Editing a minibinder against a DeoR family transcriptional regulator

The target is a DeoR family transcriptional regulator from Actinomycetes, possibly a single domain of it.

Target sequence: MALGGHPEAYLRQRTGEAFEQKHAIARWAASVIRPGENILLDACSTVGALAHELRGIEKLSVTTPGINTMQELADSEGIEVDCLGGRLRSLSQSFVGPLAEAALERMSFDRVFLGADAVTAEDGICEADHAQTRLKELMARRGREVYVLADSSKLGLRPFHAWARLAWLWTLATDDGADPEQVRKFRDAGVEVEVAEVSIDS

Starting binder: SDERVERVKELLEKLEELEEKLPDEEFLLEKVTGRDEPVSIEKIVDRFKKMSDETQEERLEDVEEVIKENEALL

Predicted starting complex, target first:
């Protein structure tokens, strides 16, 4: 229905925003994953791009709270997929809440990949919803290596009020459009920062 | 600096010793690392070395506060 299209156009634009940046970040993230690992993938579009990059990899175990992440991997023969389950949050197409949290307490991961609506060096990952930030904090606790995948437009912004705090040991992966001052703030806080080059011809 | 690096190592070792004296559910290094998985003090110190002078001072104060709060429980 054309008359009700304005909010829906923004949702679709949001999914397609920073497409090349997200895929450059995803290609870098895929390069650190080794066959046979057990990993946790968040539900955001950047981590969804990572899930897409992992299609066809030989032998991987993936756990995710995200419907889109699960769909990307559902027909990949080499990848075993576990869905966390719990309460479905329709806006993010992901599961949150105490059942998902209880499942995480019984799991550990070689690598955890998180998305963010915004991320700062000082306060970590910003989201609109406290159940989302609670789950992300718990996901980060269960990983040997923790990565936040955020395109450069997400750095240093404070659009909402819920925060998932990350302690000293995590890596930010962003694209080469990142403000050098923001990159420096993360590095000054001790965060490892990977800057993925966006390729025109890749 | 070298002085702050030596200090944080001392404080982290003290946290580890304090953790042994508290109930098993007190994971003091995890308050610093944000992990439920074991992380070596060496890895934490390596990350501390990458921080700016201002951040290193803040982190030292944070660790000292965690120690002080948990010493009061003994």
């Amino acid at each position: 229905m054309a008359l009700g299209g304005h909010p829906e156009a923004y949702l679709r634009q949001r999914t397609g925003e920073a497409f090349e940046q997200k895929h450059a970040i995803a290609r870098w993230a895929a390069s650190v994953i080794r066959p046979g690992e057990n990993i946790l993938l968040d539900a955001c579009s950047t981590v969804g791009a990572l899930a897409h990059e992992l299609r066809g990899i030989e032998k991987l175990s993936v756990t995710t709270p995200g419907i889109n992440t699960m769909q990307e991997l559902a027909d990949s023969e080499g990848i075993e997929v576990d869905c966390l389950g719990g309460r479905l949050r329709s806006l993010s197409q992901s599961f949150v809440g105490p059942l998902a949290e209880a499942a995480l307490e019984r799991m550990s991961f070689d690598r955890v990949f998180l998305g963010a609506d915004a991320v700062t060096a000082e306060d970590g990952i910003c989201e609109a919803d406290h159940a989302q930030t609670r789950l992300k904090e718990l996901m980060a606790r269960r990983g040997r290596e923790v990565y936040v995948l955020a395109d450069s437009s997400k750095l240093g912004l404070r659009p909402f009020h819920a925060w998932a705090r990350l302690a000293w040991l995590w890596t930010l992966a962003t694209d080469d459009g990142a403000d050098p001052e923001q990159v420096r703030k993360f590095r000054d806080a001790g965060v490892e920062v990977e800057v993925a080059e966006v390729s025109i011809d890749s | 600096s070298d002085e702050r690096v030596e200090r944080v190592k001392e404080l982290l070792e003290k946290l580890e010793e304090l953790e042994e004296k508290l109930p098993d559910e007190e994971f003091l290094l995890e308050k610093v690392t944000g992990r439920d998985e074991p992380v070596s003090i060496e890895k934490i110190v390596d990350r501390f070395k990458k921080m700016s002078d201002e951040t290193q001072e803040e982190r030292l104060e944070d660790v000292e506060e965690v120690i002080k709060e948990n010493e009061a429980l003994l």

All structures and outcomes here are computed predictions, untested by experiment.

1. T55→V leaves predicted binding about unchanged and is not kept. In binder helix 4, T55 hydrogen-bonds to the backbone of target D188 and rests against A189. Valine, similar in shape but lacking the hydroxyl, keeps only the A189 contact, so that hydrogen bond seems dispensable.

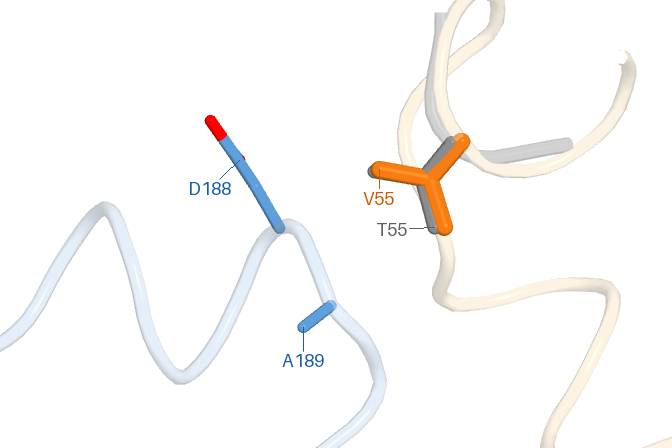
T55→V beside target D188 and A189, with the old side chain gray, the new one orange and target residues blue. Here and below, any dashes link polar atoms that lie close in one sampled model; some don't hold up in repeat predictions, and the text doesn't count them.

2. D36→I/F48→I/M51→I comes out far behind in the prediction. Binder D36 had a backbone hydrogen bond with target R141 and a salt bridge to R142, while binder F48 and M51 lay against target W168. This candidate cannot be placed reliably on the target. Branched isoleucines may fit poorly around the tryptophan, but no single edit can be blamed.

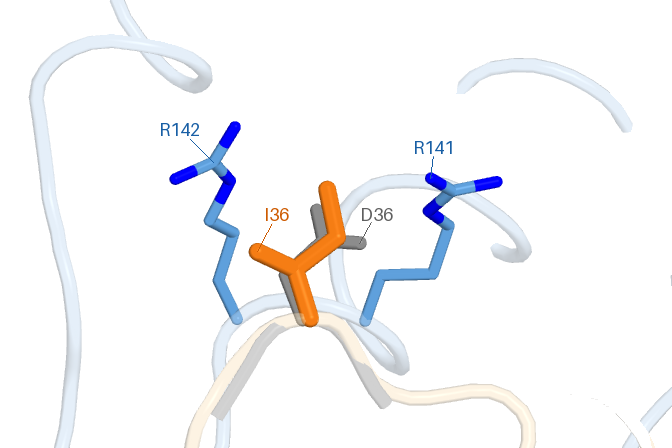
D36→I with target R141 and R142.

3. With D36→S/K43→R, predicted binding is improved, making this the best design so far. In the binder loop, S36 keeps the backbone bond to target R141 and replaces the R142 salt bridge with a hydrogen bond. In helix 3, R43 retains the salt bridge to target E145 and adds a hydrogen bond to the R144 backbone, plausibly through arginine's greater reach. Either edit could be responsible.

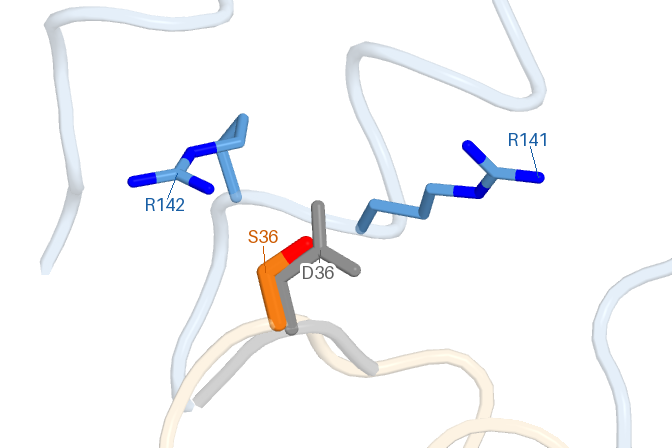
D36→S with target R141 and R142.

4. R35→N/R59→M sharply reduces predicted binding. Binder loop residue R35 had hydrogen-bonded to the backbone of target G143, R144 and L169, whereas the shorter asparagine only leans on A167. Binder M59 contacts target W168 much as the arginine did, which makes position 35 the likelier cause.

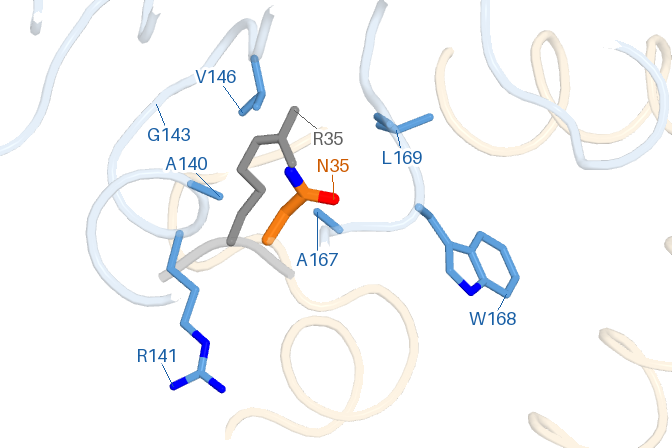
R35→N among target residues including G143, V146, A167 and L169.

5. V32→T/G34→Y/S36→W falls far behind in the prediction. Binder V32 had nestled against target W168, G34 had grazed target A140, R141 and A167, and S36 had bonded to target R141 and R142. No dependable arrangement emerges for this candidate. Bulky rings may crowd the loop, or threonine may be too polar beside the tryptophan.

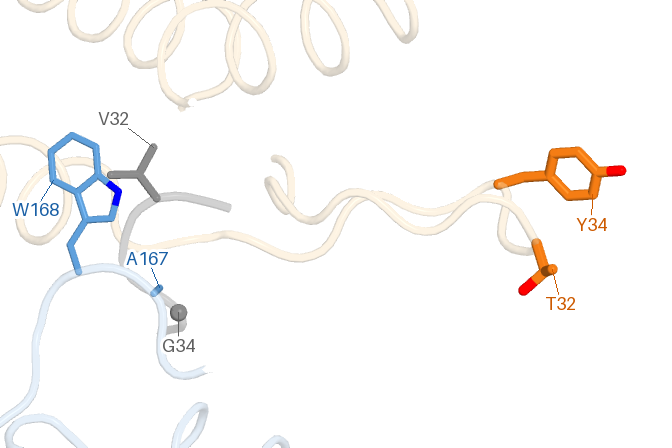
V32→T and G34→Y laid onto the earlier design's pose, near target A167 and W168.

6. For K50→M/S52→M/V63→A, predicted binding is greatly reduced. Previously, binder K50 formed a salt bridge with target E192, S52 shared a backbone hydrogen bond with target D188, and V63 touched target W168. Losing the charge and shrinking the valine could both hurt, but the new complex is too uncertain to tell.

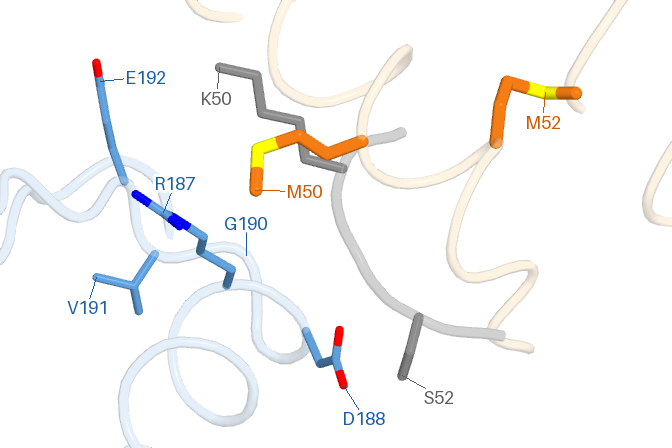
K50→M and S52→M near target D188, G190 and E192.

7. R47→L/K50→R/S52→G also lands far behind in the prediction. From binder helix 3, R47 had hydrogen-bonded to the backbone of target W168, W170 and G190, which a leucine side chain cannot do. R50 preserves the charge that faced target E192, while G52 may loosen its loop. Without a trustworthy placement, these effects cannot be separated.

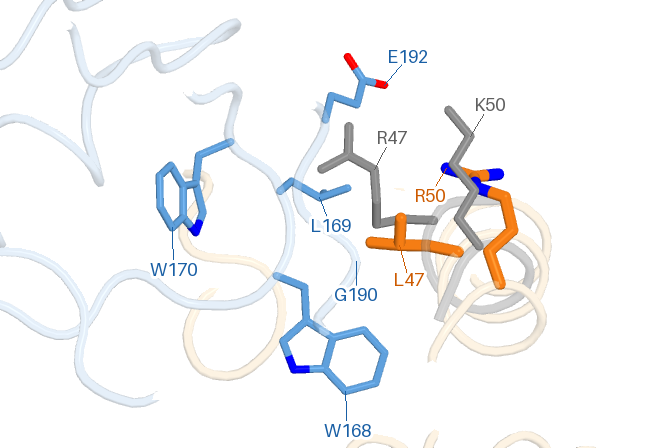
R47→L and K50→R near target W168, W170, G190 and E192.

8. T33→L/S52→N reduces predicted binding. Binder L33 reaches target W168 as well as L169, and N52 keeps the backbone bond to target D188. Elsewhere, however, binder R47 and T55 lose their hydrogen bonds to target W168 and D188, respectively. The larger side chains may gain contact at the cost of nudging their neighbors.

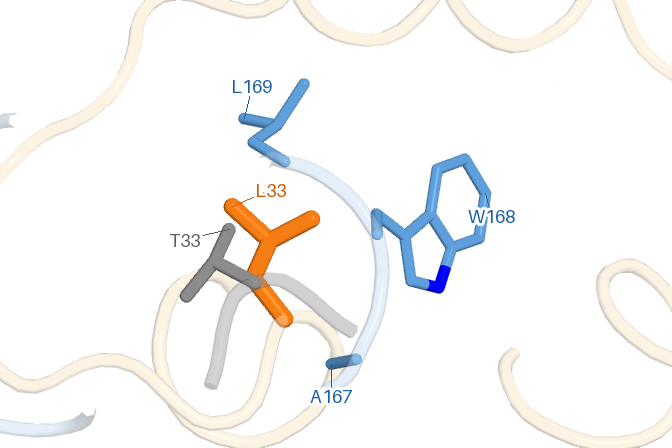
T33→L beside target A167, W168 and L169.

9. M51→F alone puts the candidate far behind in the prediction. Phenylalanine in this binder loop keeps methionine's contact with target W168 and adds G190, against which binder R47 no longer rests. A rigid ring may crowd the arginine, though these modest changes do not explain so large a drop.

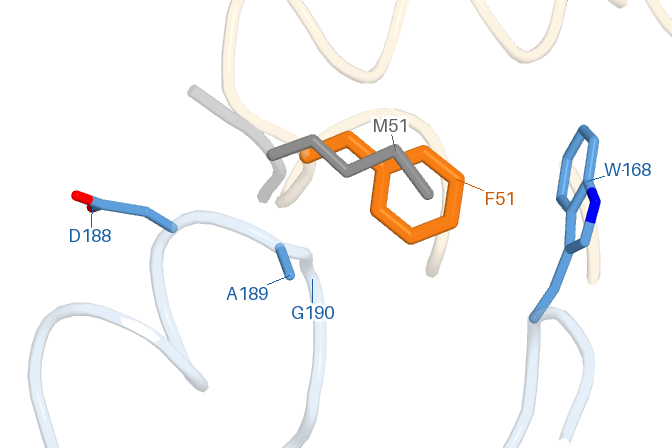
M51→F with target W168, D188, A189 and G190.

10. Predicted binding drops steeply with R35→A. Alanine only skims target L169, and the arginine's hydrogen bonds to the G143, R144 and L169 backbone disappear. Neighboring binder S36 also loses its backbone bond to target R141. This lone edit suggests that R35 both grips the target and holds its own loop in position.

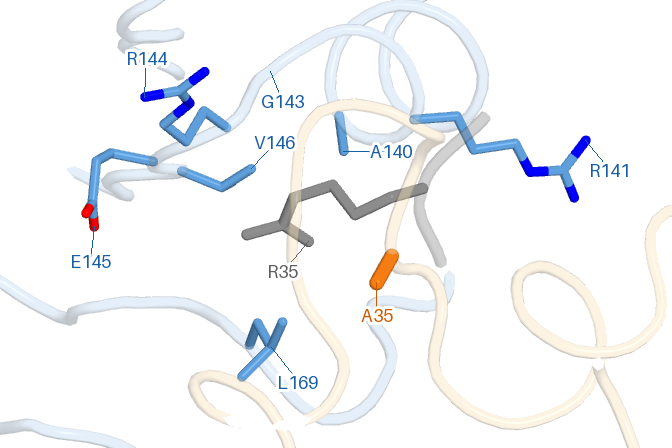
R35→A among target residues including G143, R144, V146 and L169.

11. I44→V comes out ahead in the prediction and is carried forward. This helix 3 position still meets target W168 with a slightly smaller side chain. Binder R35 and V39 lose their nonpolar contacts with target L169, and binder R47 loses its hydrogen bond to target G190. Valine may fit more comfortably, but the contacts do not account for the gain.

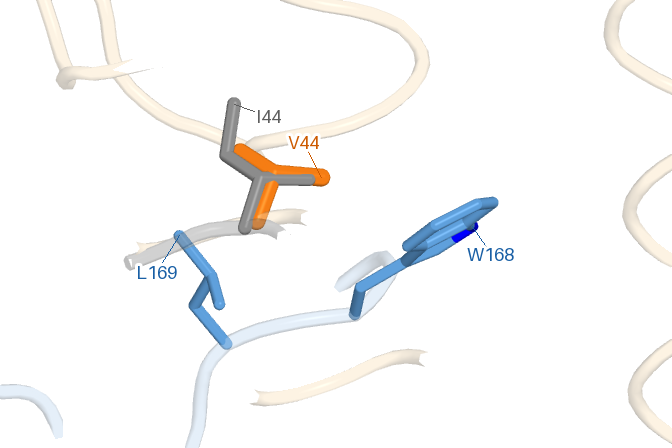
I44→V beside target W168 and L169.

12. E26→F/S40→P/T55→V improves predicted binding and becomes the best design so far. Binder loop positions 26 and 40 make no lasting target contact before or after. V55 stays against target A189 without the D188 hydrogen bond, and binder R47 regains its bond to target G190. Proline might stiffen its loop usefully, but no edit is isolated here, and T55→V was neutral on the starting design.

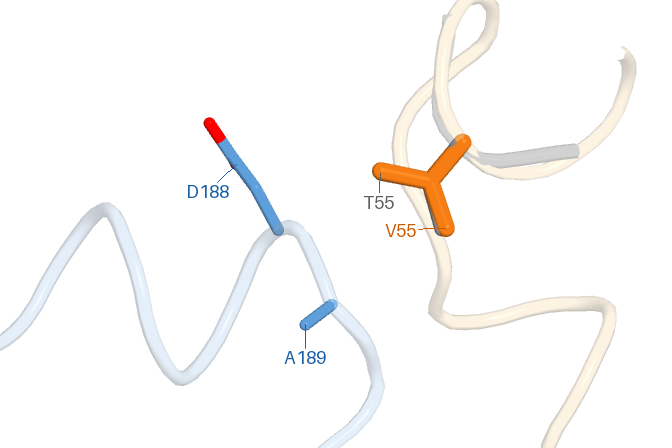
T55→V next to target D188 and A189.

13. With K31→R/R35→N, predicted binding is much reduced. Binder position 31 gives up only a glancing contact with target A167. N35 merely brushes the site where arginine bonded to target G143, R144 and L169, and binder V32 loses its backbone bond to target W168. As in candidates 4 and 10, a short side chain seems unable to replace R35.

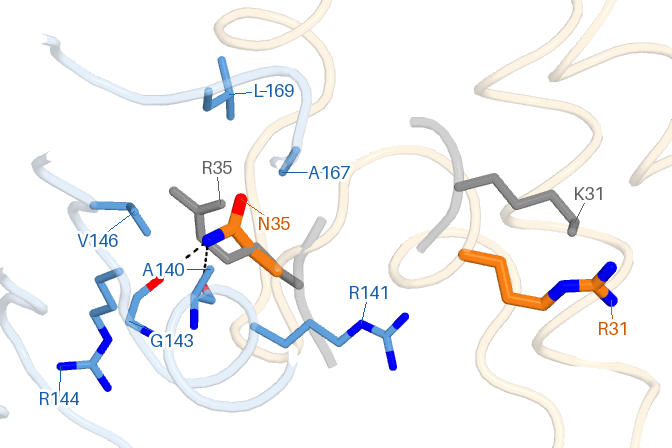
R35→N and K31→R near target G143, R144, A167 and L169.

14. D53→P finishes about level in the prediction and is not adopted. Neither residue at this position in binder helix 4 engages the target consistently, and proline is often tolerated at the start of a helix. Binder R47 picks up a salt bridge to target E192, with no evident benefit.

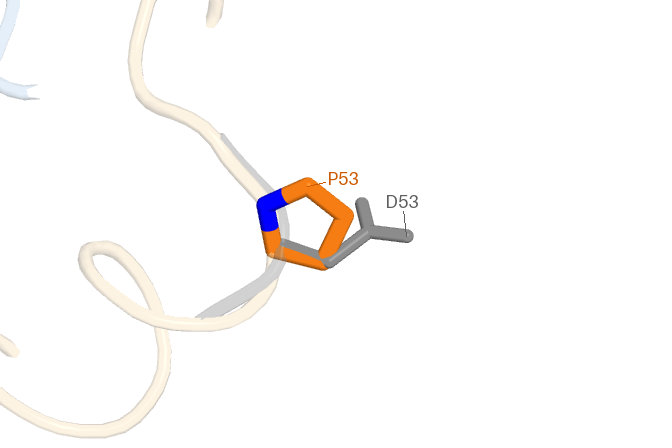
D53→P, with no target residue near enough to draw.

15. R47→F comes out far behind in the prediction. The ring lies against target W168, L169, G190 and V191 but cannot supply arginine's hydrogen bonds to the W168, W170 and G190 backbone. Binder V8 and V63 also lose touch with target W168. Nonpolar contact appears a poor substitute for those bonds, consistent with candidate 7.

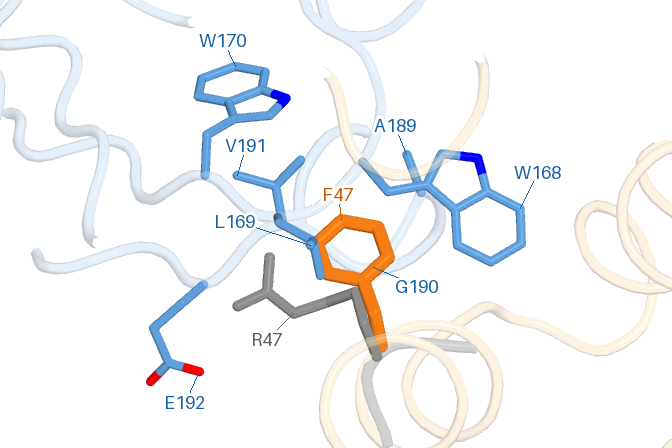
R47→F among target residues including W168, L169, W170, G190 and V191.

The best design overall is candidate 12, which carries E26→F/D36→S/S40→P/K43→R/I44→V/T55→V. It comes out far ahead of the starting binder in the prediction, with a confidently modelled interface.

Final binder: SDERVERVKELLEKLEELEEKLPDEFFLLEKVTGRSEPVPIERVVDRFKKMSDEVQEERLEDVEEVIKENEALL

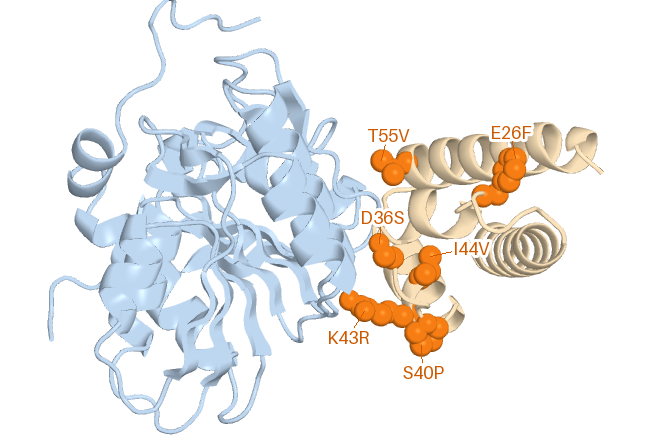
The whole final complex, with the target pale blue, the binder pale orange and side chains that differ from the start as orange spheres.

Against this target, the predictions favor arginines at binder positions 35 and 47, where long side chains can donate hydrogen bonds to exposed target backbone. R35 reaches target G143, R144 and L169, and R47 reaches target W168, W170 and G190. They also favor a snug, largely nonpolar pocket around target W168, built from binder V8, V32, V44, F48, M51, R59 and V63. Within it, valine is preferred to isoleucine at 44, and methionine to phenylalanine at 51.

Around that center, the favored design pairs opposite charges: binder E30 and E37 with target R141 and R142, and binder R43 and K50 with target E145 and E192. Small serines at binder 36 and 52 make backbone bonds to target R141 and D188, though none of these outer positions was edited alone. Position 55 accepts threonine or valine.

The predictions argue most clearly against shortening R35, making R47 nonpolar or putting phenylalanine at 51. Added bulk at 33, 34 and 36 also looks risky, although that evidence comes only from combined edits.